# A helical minibinder against a NifU C-terminal domain

The target surface covered by this binder consisted of two largely hydrophobic helical stretches, a loop and the edge of a β-sheet, with charged residues around the rim. The target was a NIF system FeS cluster assembly NifU C-terminal domain-containing protein from Eubacteriales, and the sequence used may be a single domain of it.

Target sequence: MLDRIEEVLEDKVRPNLALHGGNIRSLDCKDGVYRFQLTGQCAGCPSAMLTTENLIRSALLESIPELKDVVLVGGVSQELLDQAKAILRGERPCGSE

Starting binder, an 80-residue design with three helices: SEPEEIYKKLKKFAKLMERKMKKMAKYGYSDFKIETVLYLFRLPVRLYEKGERNPEIMKKNYELLQELKAEMLEVVKEKQ

This is the structural model for those sequences.
Amino acid sequence: MLDRIEEVLEDKVRPNLALHGGNIRSLDCKDGVYRFQLTGQCAGCPSAMLTTENLIRSALLESIPELKDVVLVGGVSQELLDQAKAILRGERPCGSE
Amino acid sequence: SEPEEIYKKLKKFAKLMERKMKKMAKYGYSDFKIETVLYLFRLPVRLYEKGERNPEIMKKNYELLQELKAEMLEVVKEKQ
Repeated sequence: MLDRIEEVLEDKVRPNLALHGGNIRSLDCKDGVYRFQLTGQCAGCPSAMLTTENLIRSALLESIPELKDVVLVGGVSQELLDQAKAILRGERPCGSE
Repeated sequence: SEPEEIYKKLKKFAKLMERKMKKMAKYGYSDFKIETVLYLFRLPVRLYEKGERNPEIMKKNYELLQELKAEMLEVVKEKQ
């Protein structure tokens, strides 16, 4: 399962992520649930989390019918909090300077 | 159990923050910005639903999101 997941990520997800200095670390796939982390510059950006999780979910669930769900592992970090505060203040978040 | 009680608090909190954040549209916030911030407010609920049961992790996430709520309320006060 994980080999098929990595193949789809390499084809459909990682090229776009690399443009923004980000990557994905696969953790496991148990009981049809794929778990991953974002790494690099995307890891502290709430808009990147939202859009990347949606992209990964769509790409994997379309390509691997046996997969039930995907989970971006990680909680609220200080970096995510700071970037969300910037959004609330009308400042340019993550990578938009 | 303790994780279930924290989860109930997290759900109530996420619903409250959804209502407050949707009002930010009247201050010119785009739907994308609103949904991006809501993604964080909902994140601990989603993690519990995906299997997170460590109460210390759940409490820490909640505490950090209280800071985000405080910032949102300050921004609203400044715009009134």

All structures and binding effects described here came from computation, and only experiments could confirm them.

At the start, binder helix 2 ran across target P46, S47, L50 and I87, while helix 3 lay along target V76, L81, K85 and L88. Each step made one change to the best design so far and was compared with that design.

## The hydrophobic patch around target P46 and L88

Step 1 made the change L40F, and the modelled interface deteriorated sharply. Binder L40, in the middle of helix 2, had rested against target P46 and L80. With phenylalanine there, the complex could not be modelled reliably, so its contacts are unknown. The rigid ring may have been too large for the space. Leucine stayed.

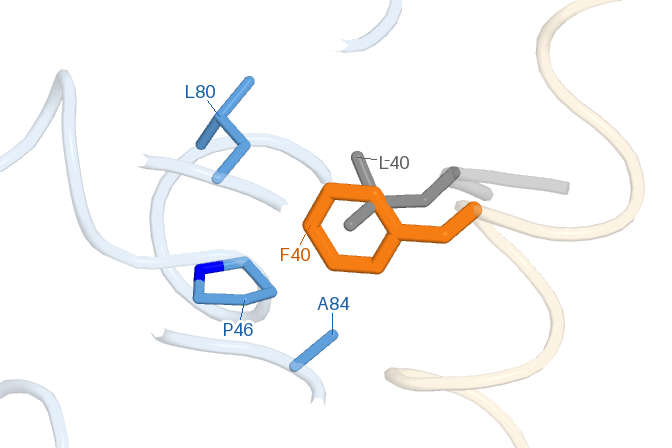
L40F near target P46, L80 and A84, with the old side chain in gray, the new one in orange and target residues in blue. Throughout, dashed lines are the polar contacts of just the one model drawn; the text counts only contacts that most of the models share.

Step 2, M72R in binder helix 3, left predicted affinity about the same. Methionine had leaned on target L88, whereas arginine only grazed it. Several other binder residues surrounded L88, which may have made this one contact dispensable. The change was not kept.

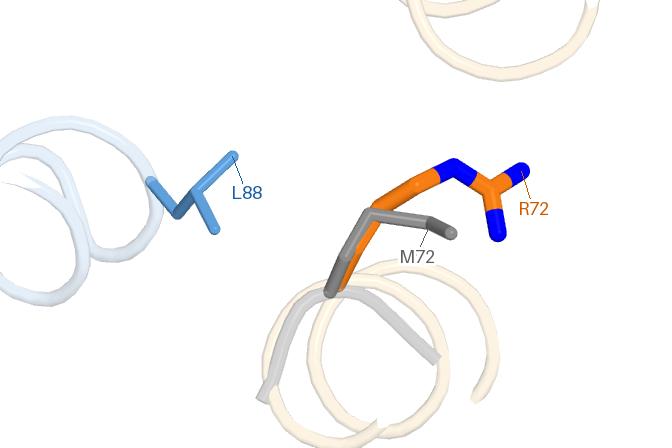
M72R beside target L88.

K33Q, in step 3, was also computed to be neutral. Both lysine and glutamine at this position in binder helix 2 lay against target I87. The contact probably came from the carbon chain that the two share, with little role for the charge. K33 was retained.

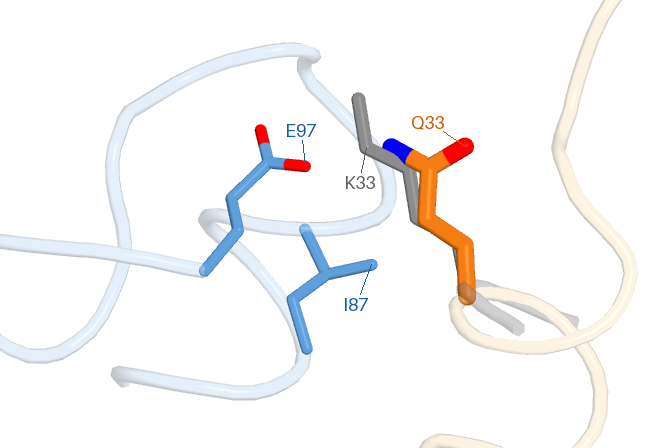
K33Q with target I87 and E97.

Step 4 introduced F32L and gave a predicted loss. Binder F32, near the start of helix 2, had covered target S47 and T51, but leucine made no lasting contact. Although still hydrophobic, it apparently lacked the reach and flat face of the ring. The change was dropped.

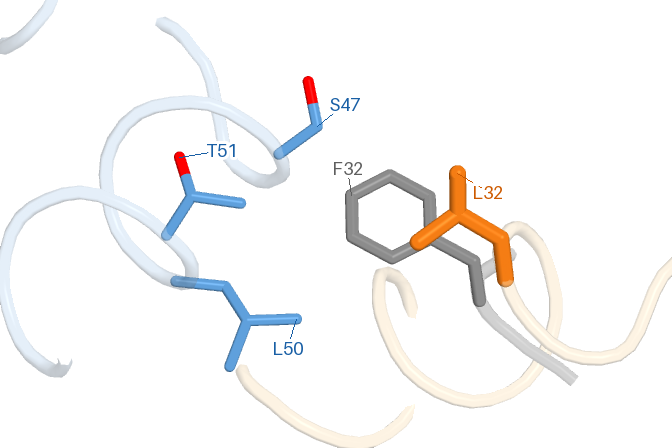
F32L with target S47, L50 and T51.

In step 5, V37A scored far below the best design so far. Valine in binder helix 2 had touched target I87 and L88, while alanine merely brushed L88. Binder T36 also lost I87, and binder M72 and V75 both lost L88. Removing just two methyl groups seemed to loosen a cluster spanning two binder helices, so valine remained.

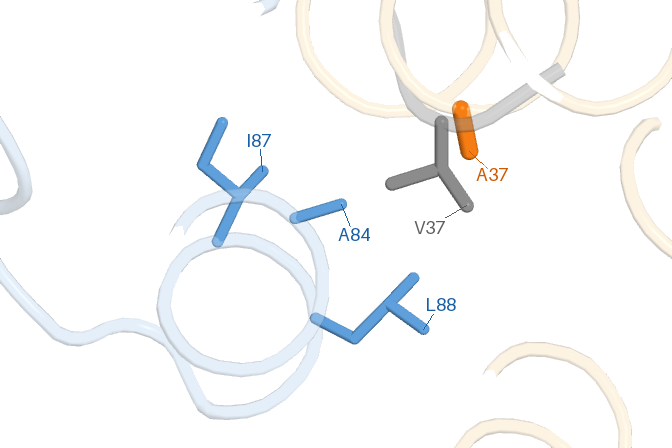
V37A with target A84, I87 and L88.

Step 6, T36W, was expected to reduce affinity greatly. Binder T36 had fitted among target P46, S47 and I87. Tryptophan gave up S47, kept the other two and reached target Q83, A84 and C94. Its neighbors on helix 2 were disturbed, however: F32 lost target T51, L40 lost P46, and Y39 lost its hydrogen bond to E53. The large ring probably shifted the helix, at a cost that its new contacts could not repay. The change was discarded.

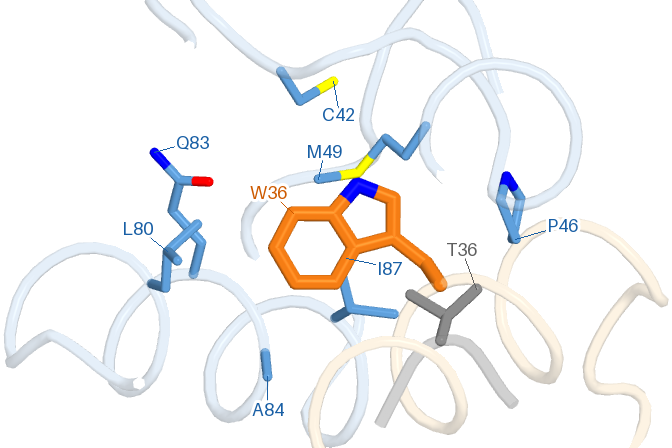
T36W amid target residues including P46, Q83, A84 and I87.

Step 7 tested L40I, which was computed to be unfavorable. Isoleucine still met target P46 and L80, and binder P44 gained a contact with target V76, so the contacts did not explain the loss. Isoleucine is the same size as leucine but branches closer to the backbone, which may have suited the site or the helix less well. L40 was kept.

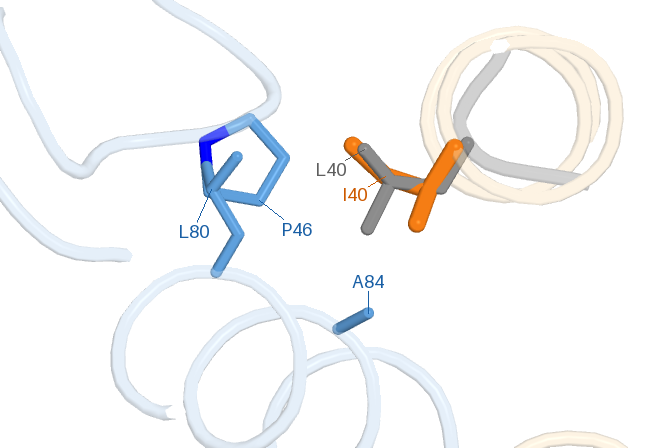
L40I with target P46, L80 and A84.

## The strand edge and the charged rim

With L47N in step 8, the modelled interface improved. Leucine, late in binder helix 2, had only skimmed target L72, G74 and G75. Asparagine formed a hydrogen bond to the backbone of G74. In addition, binder R46 bonded to the backbone of target L72, binder P44 met V76, and binder L64 met S77. Glycine leaves its backbone accessible, so a short amide plausibly suited this spot better than a hydrocarbon. N47 was carried forward.

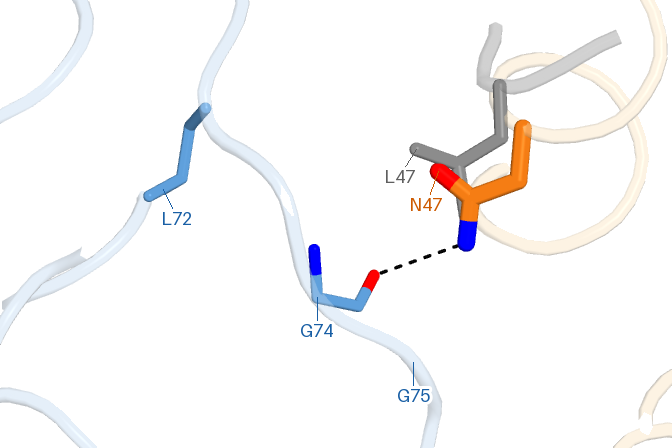
L47N beside target L72, G74 and G75.

Step 9, E71Q in binder helix 3, brought no clear difference in predicted affinity. Glutamate had lain against target K85 and L88 and formed a salt bridge with R89. Glutamine kept all three partners, with a hydrogen bond replacing the salt bridge, while binder V75 and E78 lost their contacts with R89. Charge pairing at this end of the interface appeared to add little. E71 stayed.

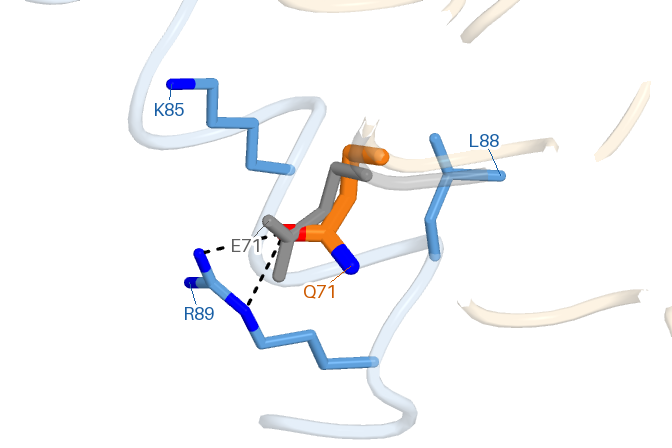
E71Q with target K85, L88 and R89.

R46I, in step 10, produced a large predicted loss. Binder R46 in helix 2 had made a salt bridge with target E53 and a hydrogen bond to the backbone of L72. Isoleucine, short and nonpolar, could make neither and found no stable partner. This site seemed to need the length and charged tip of arginine, which was retained.

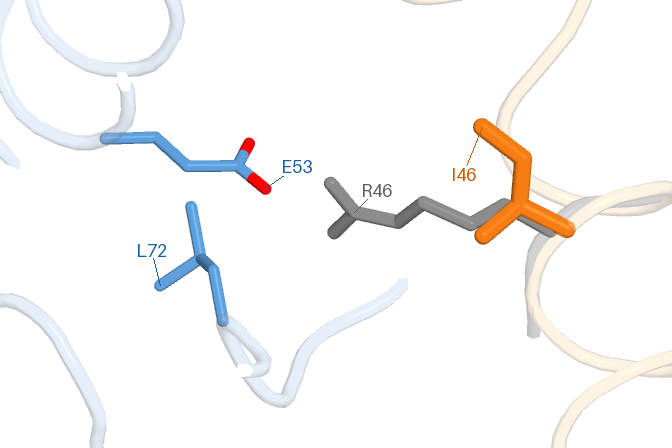
R46I with target E53 and L72.

Step 11, E52V, was expected to enhance affinity. In the binder loop after helix 2, glutamate had made no consistent contact with the target. Valine settled against target V71 and V73, probably covering hydrophobic surface that a carboxylate suited poorly. Binder N47 gained a second backbone hydrogen bond, to target L72, as binder R46 lost its own. Binder L40 also took over from P44 in touching target V76. The design with N47 and V52 became the best design so far.

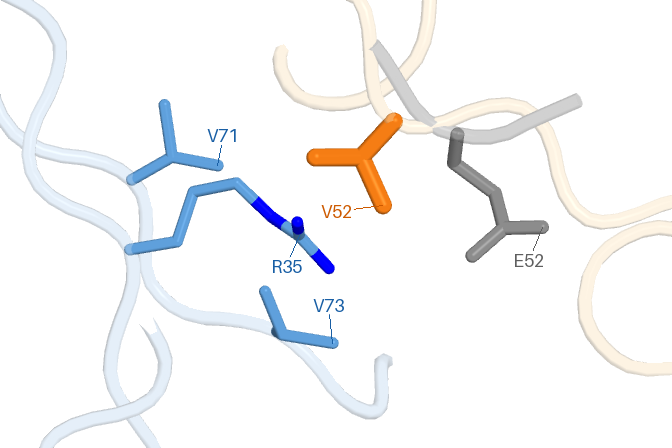
E52V with target R35, V71 and V73, with the old binder superimposed on the new pose.

## The target's C-terminal helix and its sheet

Step 12 made the change L68G, which scored about level with the best design so far. Binder L68 in helix 3 had contacted target L81, A84, K85 and L88, and glycine kept only a faint touch on L81. Elsewhere, binder F32 gained target L50, L40 exchanged V76 for L81, and L43 lost G75. The backbone of binder K50 bonded to target R35, and that lysine no longer sat near R57.

These adjustments may have offset the missing side chain, but the contacts did not clearly explain why so large a deletion was tolerated, especially as glycine tends to destabilize helices. L68 was kept.

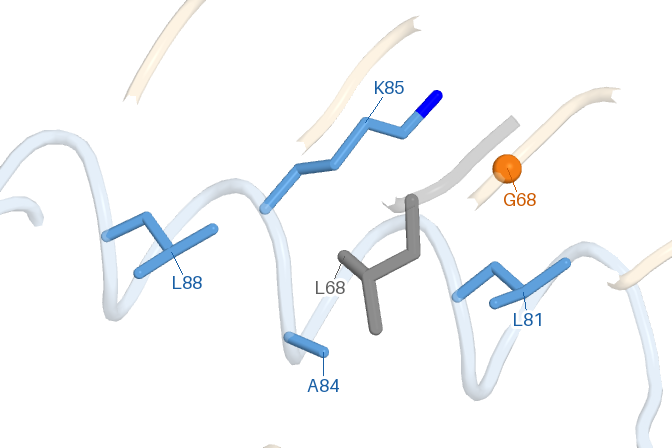
L68G with target L81, A84, K85 and L88.

K50A, in step 13, gave a predicted gain. Lysine at the end of binder helix 2 had touched target V71 and formed a salt bridge with D69, but it also lay close to the positive R57. Alanine kept V71, lost both charge interactions, and made a hydrogen bond through its backbone to target R35. Binder F32 gained target L50 and L43 gained G74, while L40 lost V76 and L64 lost Q78.

Less repulsion and a closer fit may together have outweighed the lost salt bridge. The R35 bond alone was an unlikely cause, since it had also appeared in step 12 without a gain. A50 was carried forward with N47 and V52.

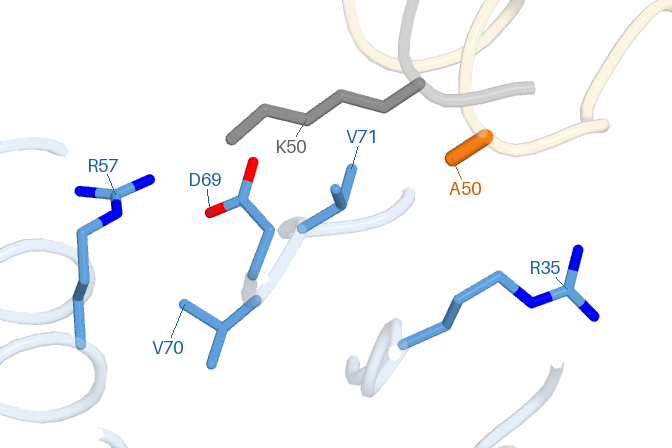
K50A with target R35, R57, D69, V70 and V71.

## The helical face of the target

Step 14 tried L40V, and the design scored below the best design so far. Valine still touched target P46 and L80. Binder L43, however, moved from target G74 and G75 to M49, and binder N47 lost its bond to L72, although binder P44 regained V76. The shorter side chain may have let helix 2 settle differently. With a larger, an equal-sized and a smaller replacement all unfavorable in the models, leucine's particular shape appeared to matter, and it stayed.

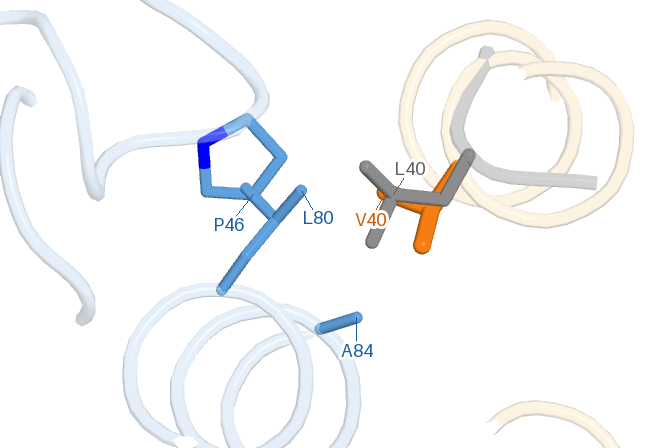
L40V with target P46, L80 and A84.

E67D, in step 15, made no appreciable difference to the modelled interface. Like the glutamate in binder helix 3, aspartate touched target L81 and formed a salt bridge with K85. The flexible lysine could presumably reach either acid. The change was not adopted.

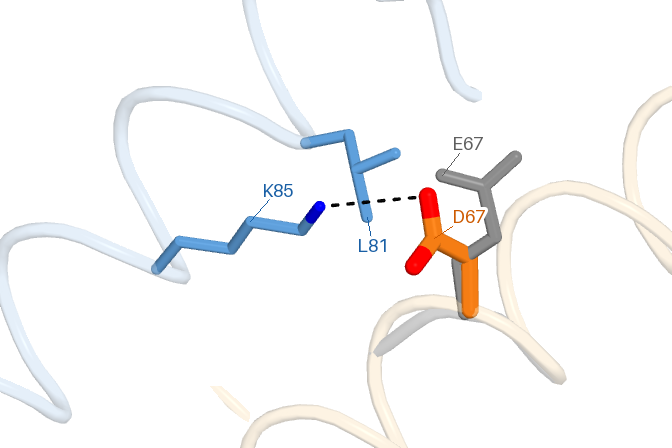
E67D with target L81 and K85.

Step 16, T36L, was computed to be unfavorable. Leucine kept threonine's contacts with target S47 and I87 but exchanged P46 for L50. Binder F32 lost S47 and L50, and binder L40 lost P46. As with tryptophan, a larger side chain seemed to crowd its neighbors on helix 2 out of position. T36 remained.

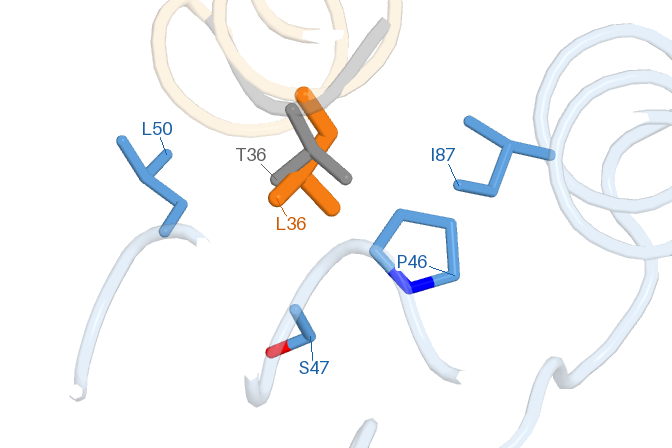
T36L with target P46, S47, L50 and I87.

## What the target wants from a binder

The best design overall came from step 13 and carried L47N, K50A and E52V. It scored far above the starting design, and its interface was predicted with confidence.

Final sequence: SEPEEIYKKLKKFAKLMERKMKKMAKYGYSDFKIETVLYLFRLPVRNYEAGVRNPEIMKKNYELLQELKAEMLEVVKEKQ

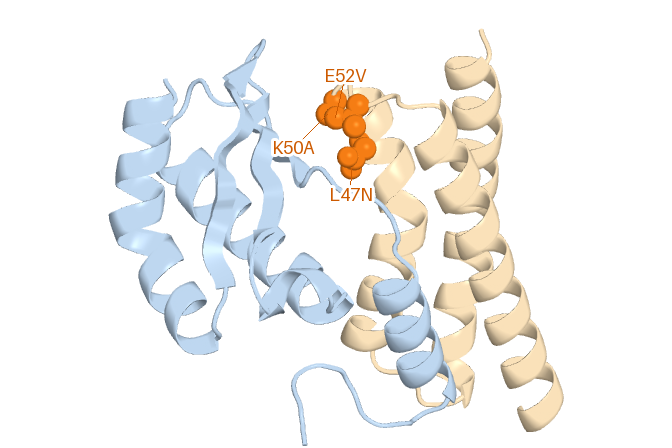
The whole final complex, with the target in pale blue, the binder in pale orange and the side chains that differ from the start as orange spheres.

The predictions favored a closely fitted binder helix 2 as the core of the interface. They preferred the aromatic F32 over target S47, L50 and T51, the small T36 beside P46 and I87, V37 against L88, and L40 against P46 and L80. The binder's R46, paired with target E53, appeared to be the most important of the charged residues tested.

Along the target's strand edge and loop, the models favored a short polar side chain at binder position 47 to bond with the backbone of L72 and G74. They also preferred a small uncharged residue at 50 and a compact hydrophobic one at 52, next to target V71 and V73. Binder positions 33, 67, 68, 71 and 72 each tolerated the one change tried, so contact alone was a poor guide to importance.

The computed results argued against adding bulk at binder position 36, trimming 32 or 37, reshaping the leucine at 40, replacing R46 with a short hydrophobic residue, or keeping a lysine at 50 near target R57.